# Mutating a nanobody against uracil phosphoribosyltransferase

The target is uracil phosphoribosyltransferase from Burkholderia pseudomallei: MKQDSRFPNLFILDHPLIQHKLTHMRDKDTSTRTFRELLREITLLMGYEITRNLPITTKRVETPLVEIDAPVIAGKKLAIVPVLRAGVGMSDGLLELIPSARVGHIGVYRADDHRPVEYLVRLPDLEDRIFILCDPMVATGYSAAHAIDVLKRRGVPGERLMFLALVAAPEGVQVFQDAHPDVKLYVASLDSHLDDHAYIVPGLGDAGDRLFGTKN

The starting nanobody, numbered sequentially along its chain: DVQLVESGGGLVQAGGSLRLSCAASGFTGSVIAMYWGRQAPGKGREWVSGIIWVIDDIAYASSVKGRFTISRDNAKNTLYLQMNNLKPEDTALYYCARVEPGPNGDDRAYWGQGTQVTVSS

All structures and outcomes here are computed predictions, not measurements, and real binding may differ.

## 1. Y35L and N104G

In the binder's CDR1, Y35 hydrogen-bonds to target Y109 and rests against Y119. In CDR3, N104 touches target M137, A139 and Y199 and hydrogen-bonds with A198 and D206. Relative to the starting design, Y35L with N104G makes the nanobody a better predicted binder, and this becomes the running best.

L35 still meets target Y119, while the G104 backbone hydrogen-bonds to target T140 and A198. Binder D106 gains contacts with target R110 and T140. Glycine's flexibility may let CDR3 settle more favorably, though either mutation could be responsible.

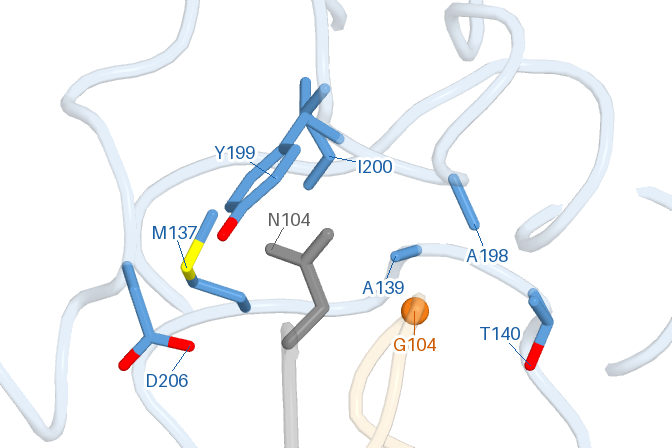
The N104G site, with the old side chain gray, the new residue orange and target residues, including T140, A198 and Y199, blue. Only one of the repeated predictions is pictured each time, with dashes for its possible hydrogen bonds; the text goes by what most predictions agree on, which may be fewer bonds.

## 2. D106T and D107M

In CDR3, D106 forms a salt bridge with target R110 and a hydrogen bond to T140. Binder D107 touches target Y109 and pairs its backbone with that of R110. What is modeled here is D106T with D107M, and it appears to impair binding severely.

No reliable placement of the binder emerges, and the pair is dropped. Removing negative charge beside target R110 is a plausible cause.

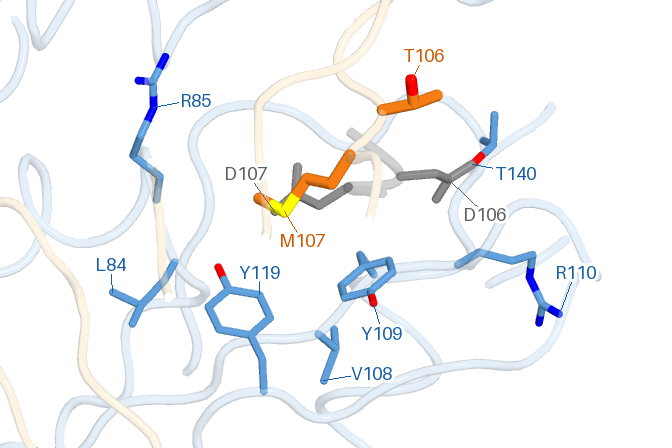
D106T and D107M, with target residues including Y109, R110 and T140.

## 3. D106G

This mutation removes the CDR3 side chain that links target R110 and T140. D106G is a large predicted loss for binding and is discarded.

G106 only grazes target S143, and binder G104 loses its hydrogen bond to target T140. Since nothing else is mutated, the aspartate looks like an anchor for the loop.

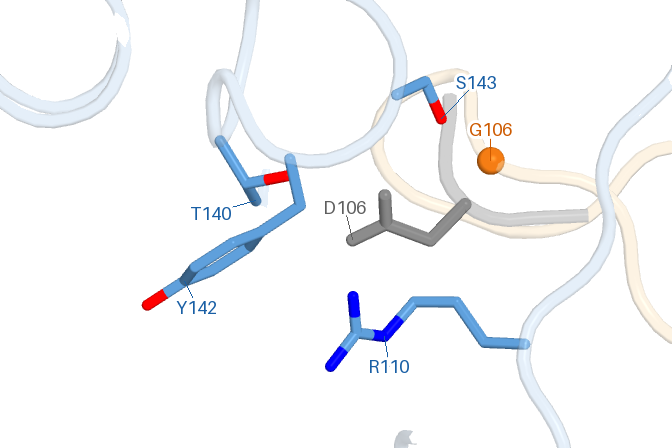
D106G beside target R110, T140, Y142 and S143.

## 4. D57Q and A109R

D57 in CDR2 forms a salt bridge with target R122, and A109 in CDR3 lies against target Y109. Relative to the running best, D57Q with A109R makes the nanobody a far poorer predicted binder, so neither is kept.

The modeled complex is too uncertain to interpret. Neutral glutamine gives up a charge pair, and arginine may be too large for alanine's place; either could explain the result.

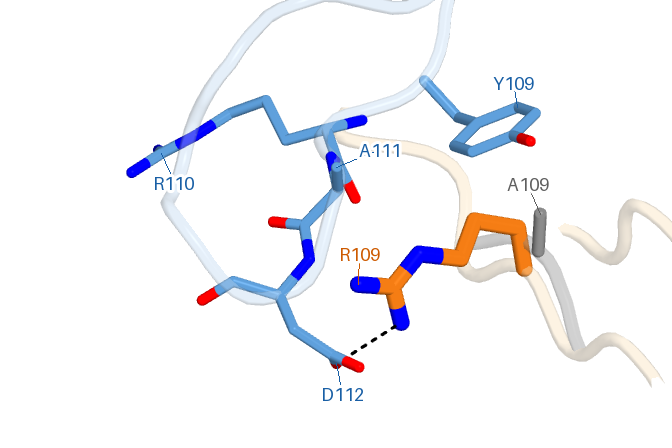
A109R near target Y109, R110, A111 and D112.

## 5. A33I and A109W

A33 in CDR1 touches target Y119, while A109 in CDR3 touches target Y109. Modeled together, A33I and A109W appear to impair binding greatly, and both alanines stay.

The binder again lacks a trustworthy position. Added bulk may crowd the target's tyrosines, though the two mutations cannot be judged separately.

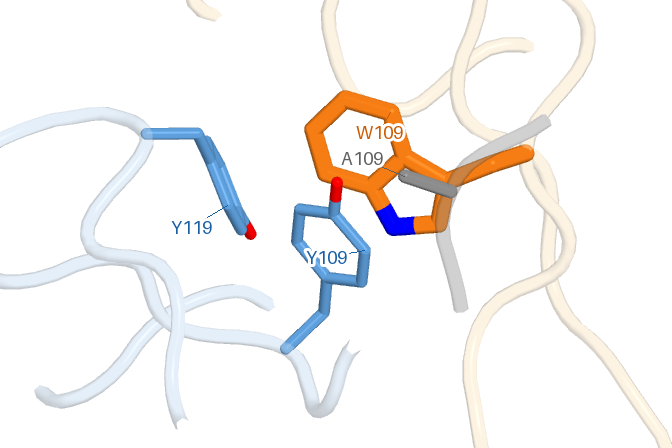
A109W with target Y109 and Y119.

## 6. G104S and D106G

In CDR3, G104 bonds through its backbone to target T140 and A198, and D106 engages target R110 and T140. G104S with D106G is a large computed loss for binding and is set aside.

S104 touches target A198 without the earlier hydrogen bonds, and G106 makes only glancing contacts. D106G is already very costly alone, so this step says little about serine.

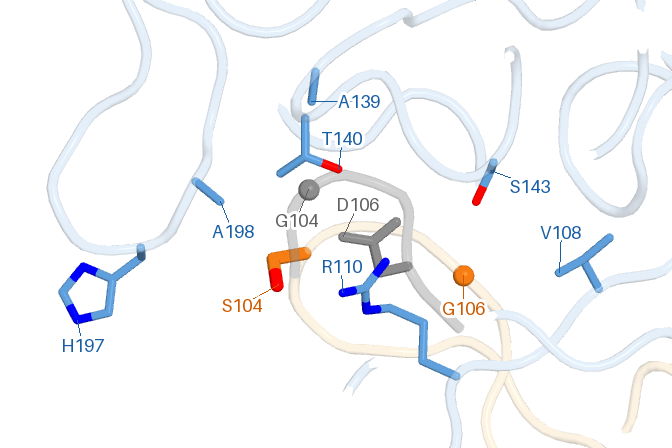
G104S and D106G, with target residues including R110, T140 and A198.

## 7. V54I

V54 in CDR2 sits against target L84, R85, V88 and F212. Relative to the running best, V54I makes the nanobody a roughly equivalent binder in the prediction, and valine stays.

I54 touches target L84, R85 and V88 but no longer F212. This mostly hydrophobic patch seems to accept an extra carbon without rewarding it.

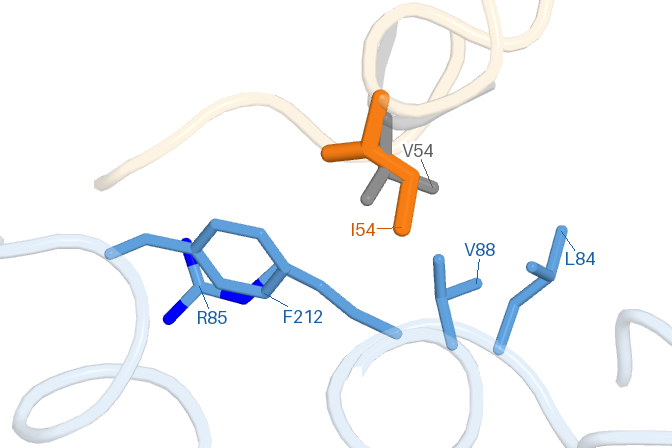
V54I among target L84, R85, V88 and F212.

## 8. V31I and A33V

In CDR1, V31 has no consistent contact with the target, while A33 meets target Y119. What is modeled in this case is V31I with A33V, and it appears to enhance binding. Both join the running best.

I31 still has no stable partner, and V33 stays on target Y119. Nearby, binder I32, L35 and framework W47 gain contacts with target F212, Y109 and Y119, respectively, although some contacts elsewhere are lost. Modest extra bulk may improve how CDR1 sits, but neither mutation can be credited alone.

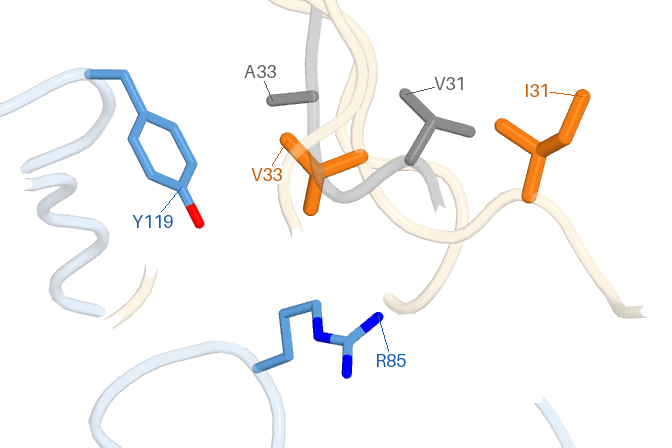
V31I and A33V, with target R85 and Y119.

## 9. W53L

W53 in CDR2 makes no lasting contact with the target. W53L is a slight predicted gain for binding and is carried forward.

L53 has no regular target partner either, so the contacts do not explain the gain.

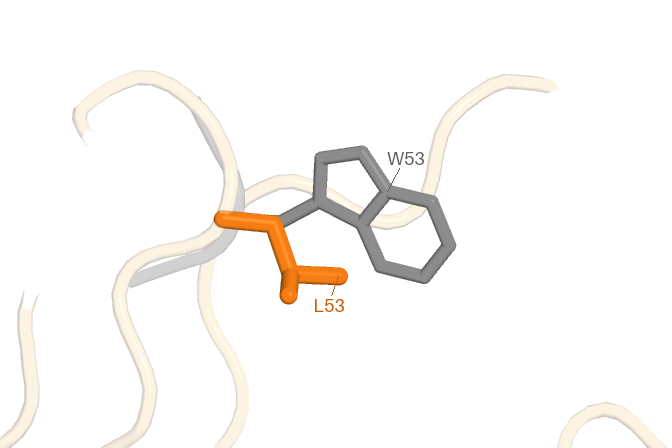
W53L, with no target residue near enough to be drawn.

## 10. D106Y

D106 in CDR3 now pairs with target R110 and hydrogen-bonds to T140 and S143. Relative to the running best, D106Y is expected to make the nanobody a much poorer binder, and it is rejected.

The tyrosine spreads across target V108, R110, P116, Y142, S143 and H146, hydrogen-bonding to H146 and the Y142 backbone. This broader contact apparently cannot replace the aspartate's salt bridge and hydrogen bonds.

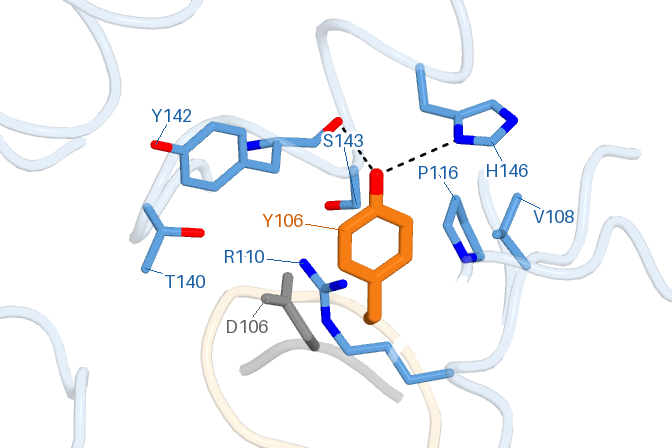
D106Y, with target residues including R110, Y142, S143 and H146.

## 11. D107E and R108T

In CDR3, D107 hydrogen-bonds to the backbones of target R85 and R110, while R108 lies against the similarly charged target R110. Modeled together, D107E and R108T appear to leave binding essentially unaffected, so the running best stands.

E107 keeps those bonds and adds a salt bridge to target R85 and a hydrogen bond to Y119. T108 only brushes the target. Binder E100, however, loses its own salt bridge to target R85, so the gains and losses may cancel.

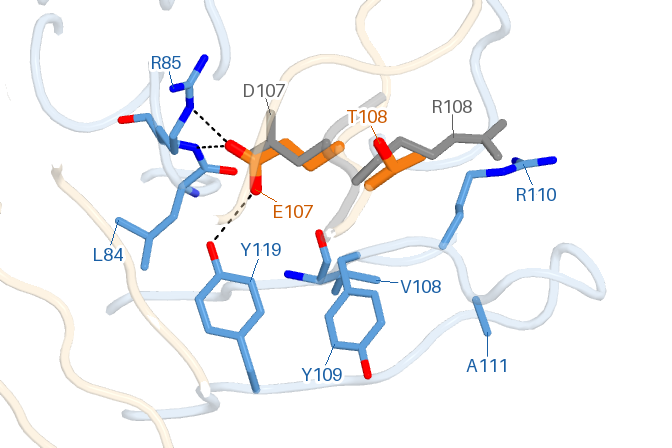
D107E and R108T, with target residues including R85, R110 and Y119.

## 12. R108Y

R108 in CDR3 touches target R110, putting positive charges close together. R108Y is predicted to be about binding-neutral and is not adopted.

Y108 keeps the contact without the charge, which suggests that the repulsion costs little or that small contact losses elsewhere in CDR3 offset its relief.

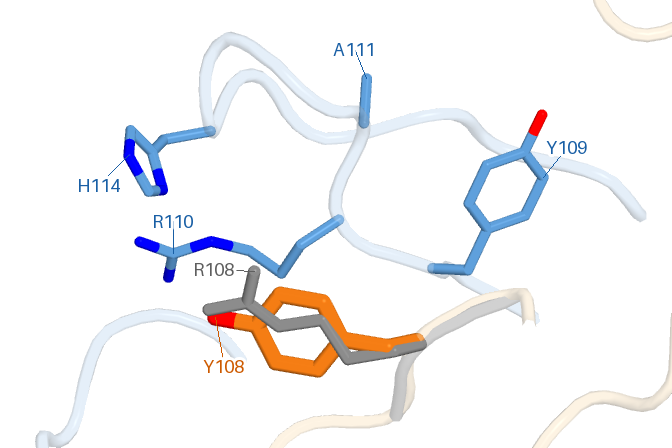
R108Y near target Y109, R110, A111 and H114.

## 13. L35M and D106E

L35 in CDR1 contacts target Y109 and Y119, and D106 in CDR3 holds target R110, T140 and S143. Relative to the running best, L35M with D106E makes the nanobody a poorer predicted binder, and neither is kept.

M35 touches both tyrosines. E106 retains the bonds to target R110 and T140 but not S143, and the binder's G104 backbone trades target H197 and A198 for T140. The longer acid may displace the loop, though methionine could also contribute.

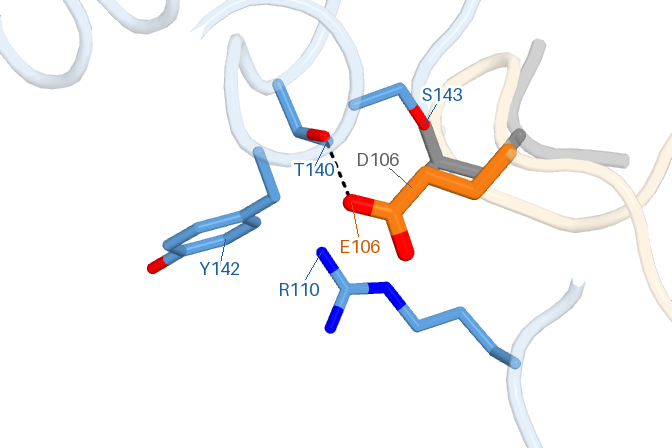
D106E beside target R110, T140, Y142 and S143.

## 14. L35Y and R108K

L35 in CDR1 rests on target Y109 and Y119, and R108 in CDR3 on target R110. What is modeled here is L35Y, restoring the original tyrosine, with R108K, and it appears to impair binding sharply. The pair is discarded.

Y35 touches both target tyrosines and regains its hydrogen bond to Y109, while K108 has no persistent contact. Binder I32, V33 and W47 lose contacts with target F212, R85 and Y119, respectively. The larger ring may disturb its neighbors, but its effect is not isolated.

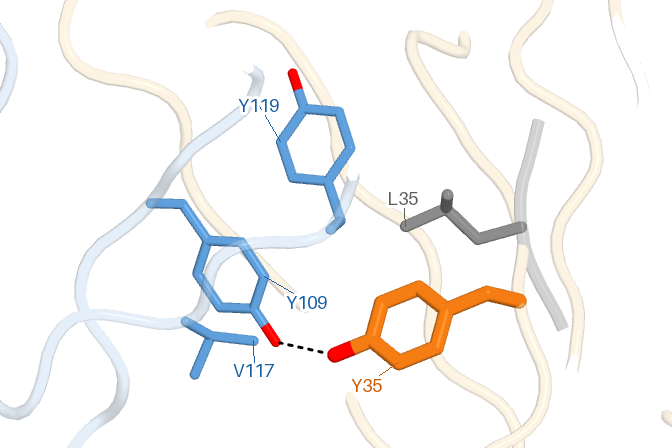
L35Y with target Y109, V117 and Y119.

## 15. V33M

V33 in CDR1 nestles against target R85 and Y119. V33M is a large predicted loss for binding, so valine remains.

M33 touches the same residues, but binder E100 loses its salt bridge to target R85, and binder I52 leaves target L120. The longer side chain probably exceeds the available room and shifts the surrounding interface.

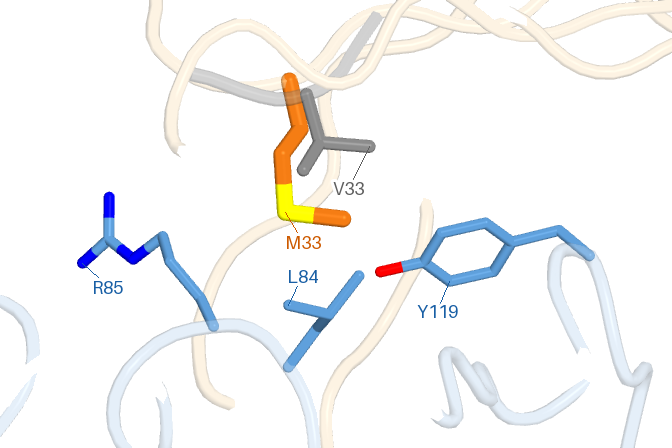
V33M beside target L84, R85 and Y119.

## 16. V54I and D107Q

V54 in CDR2 now touches target V88 and F212, and D107 in CDR3 bonds to the backbones of target R85 and R110. Relative to the running best, V54I with D107Q gives a roughly equivalent predicted binder and is not adopted.

I54 adds contacts with target L84 and R85. Q107 keeps the backbone pairing with target R110 and hydrogen-bonds to Y119 and the L84 backbone. Hydrogen bonds lost at binder G104 and D106 may offset these additions.

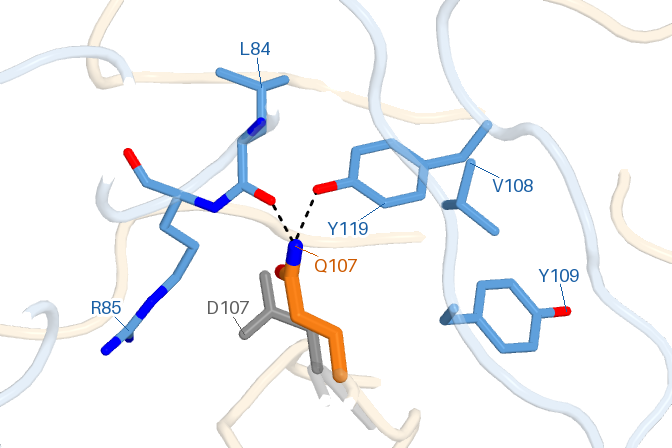
D107Q, with target residues including L84, R85, Y109 and Y119.

## The best design and what the target favors

The overall best carries V31I, A33V, Y35L, W53L and N104G: DVQLVESGGGLVQAGGSLRLSCAASGFTGSIIVMLWGRQAPGKGREWVSGIILVIDDIAYASSVKGRFTISRDNAKNTLYLQMNNLKPEDTALYYCARVEPGPGGDDRAYWGQGTQVTVSS

It is predicted to bind far better than the starting design, with a confidently modeled interface.

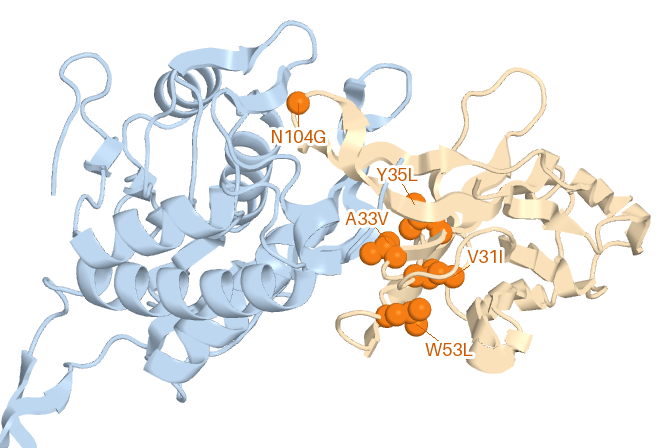
The final complex, with the target pale blue, the binder pale orange and the side chains that differ from the start as orange spheres.

The predictions most clearly favor a short acidic side chain at binder position 106, where aspartate engages target R110, T140 and S143. Glycine and tyrosine are each very costly there, and pairs containing threonine or glutamate also fare worse. Nearby, binder G104 bonds to the backbones of target H197 and A198. The favored design also keeps salt bridges from binder E100 to target R85 and from binder D57 to target R122, though neither is tested alone.

Around target Y109 and Y119, the predictions favor compact hydrophobic residues, namely binder V33, L35 and A109, flanked by framework W47 and W111. Binder I32, I52, V54 and I55 cover the patch around target L84, V88 and F212. There is latitude for isoleucine at binder position 54, glutamate or glutamine at 107, and threonine or tyrosine at 108.

The predictions argue against replacing binder D106 or placing methionine at 33 and, less certainly because those mutations come in pairs, against bulky residues at 35 and 109. Added contacts alone do not ensure better predicted binding, especially when existing ones are lost in exchange.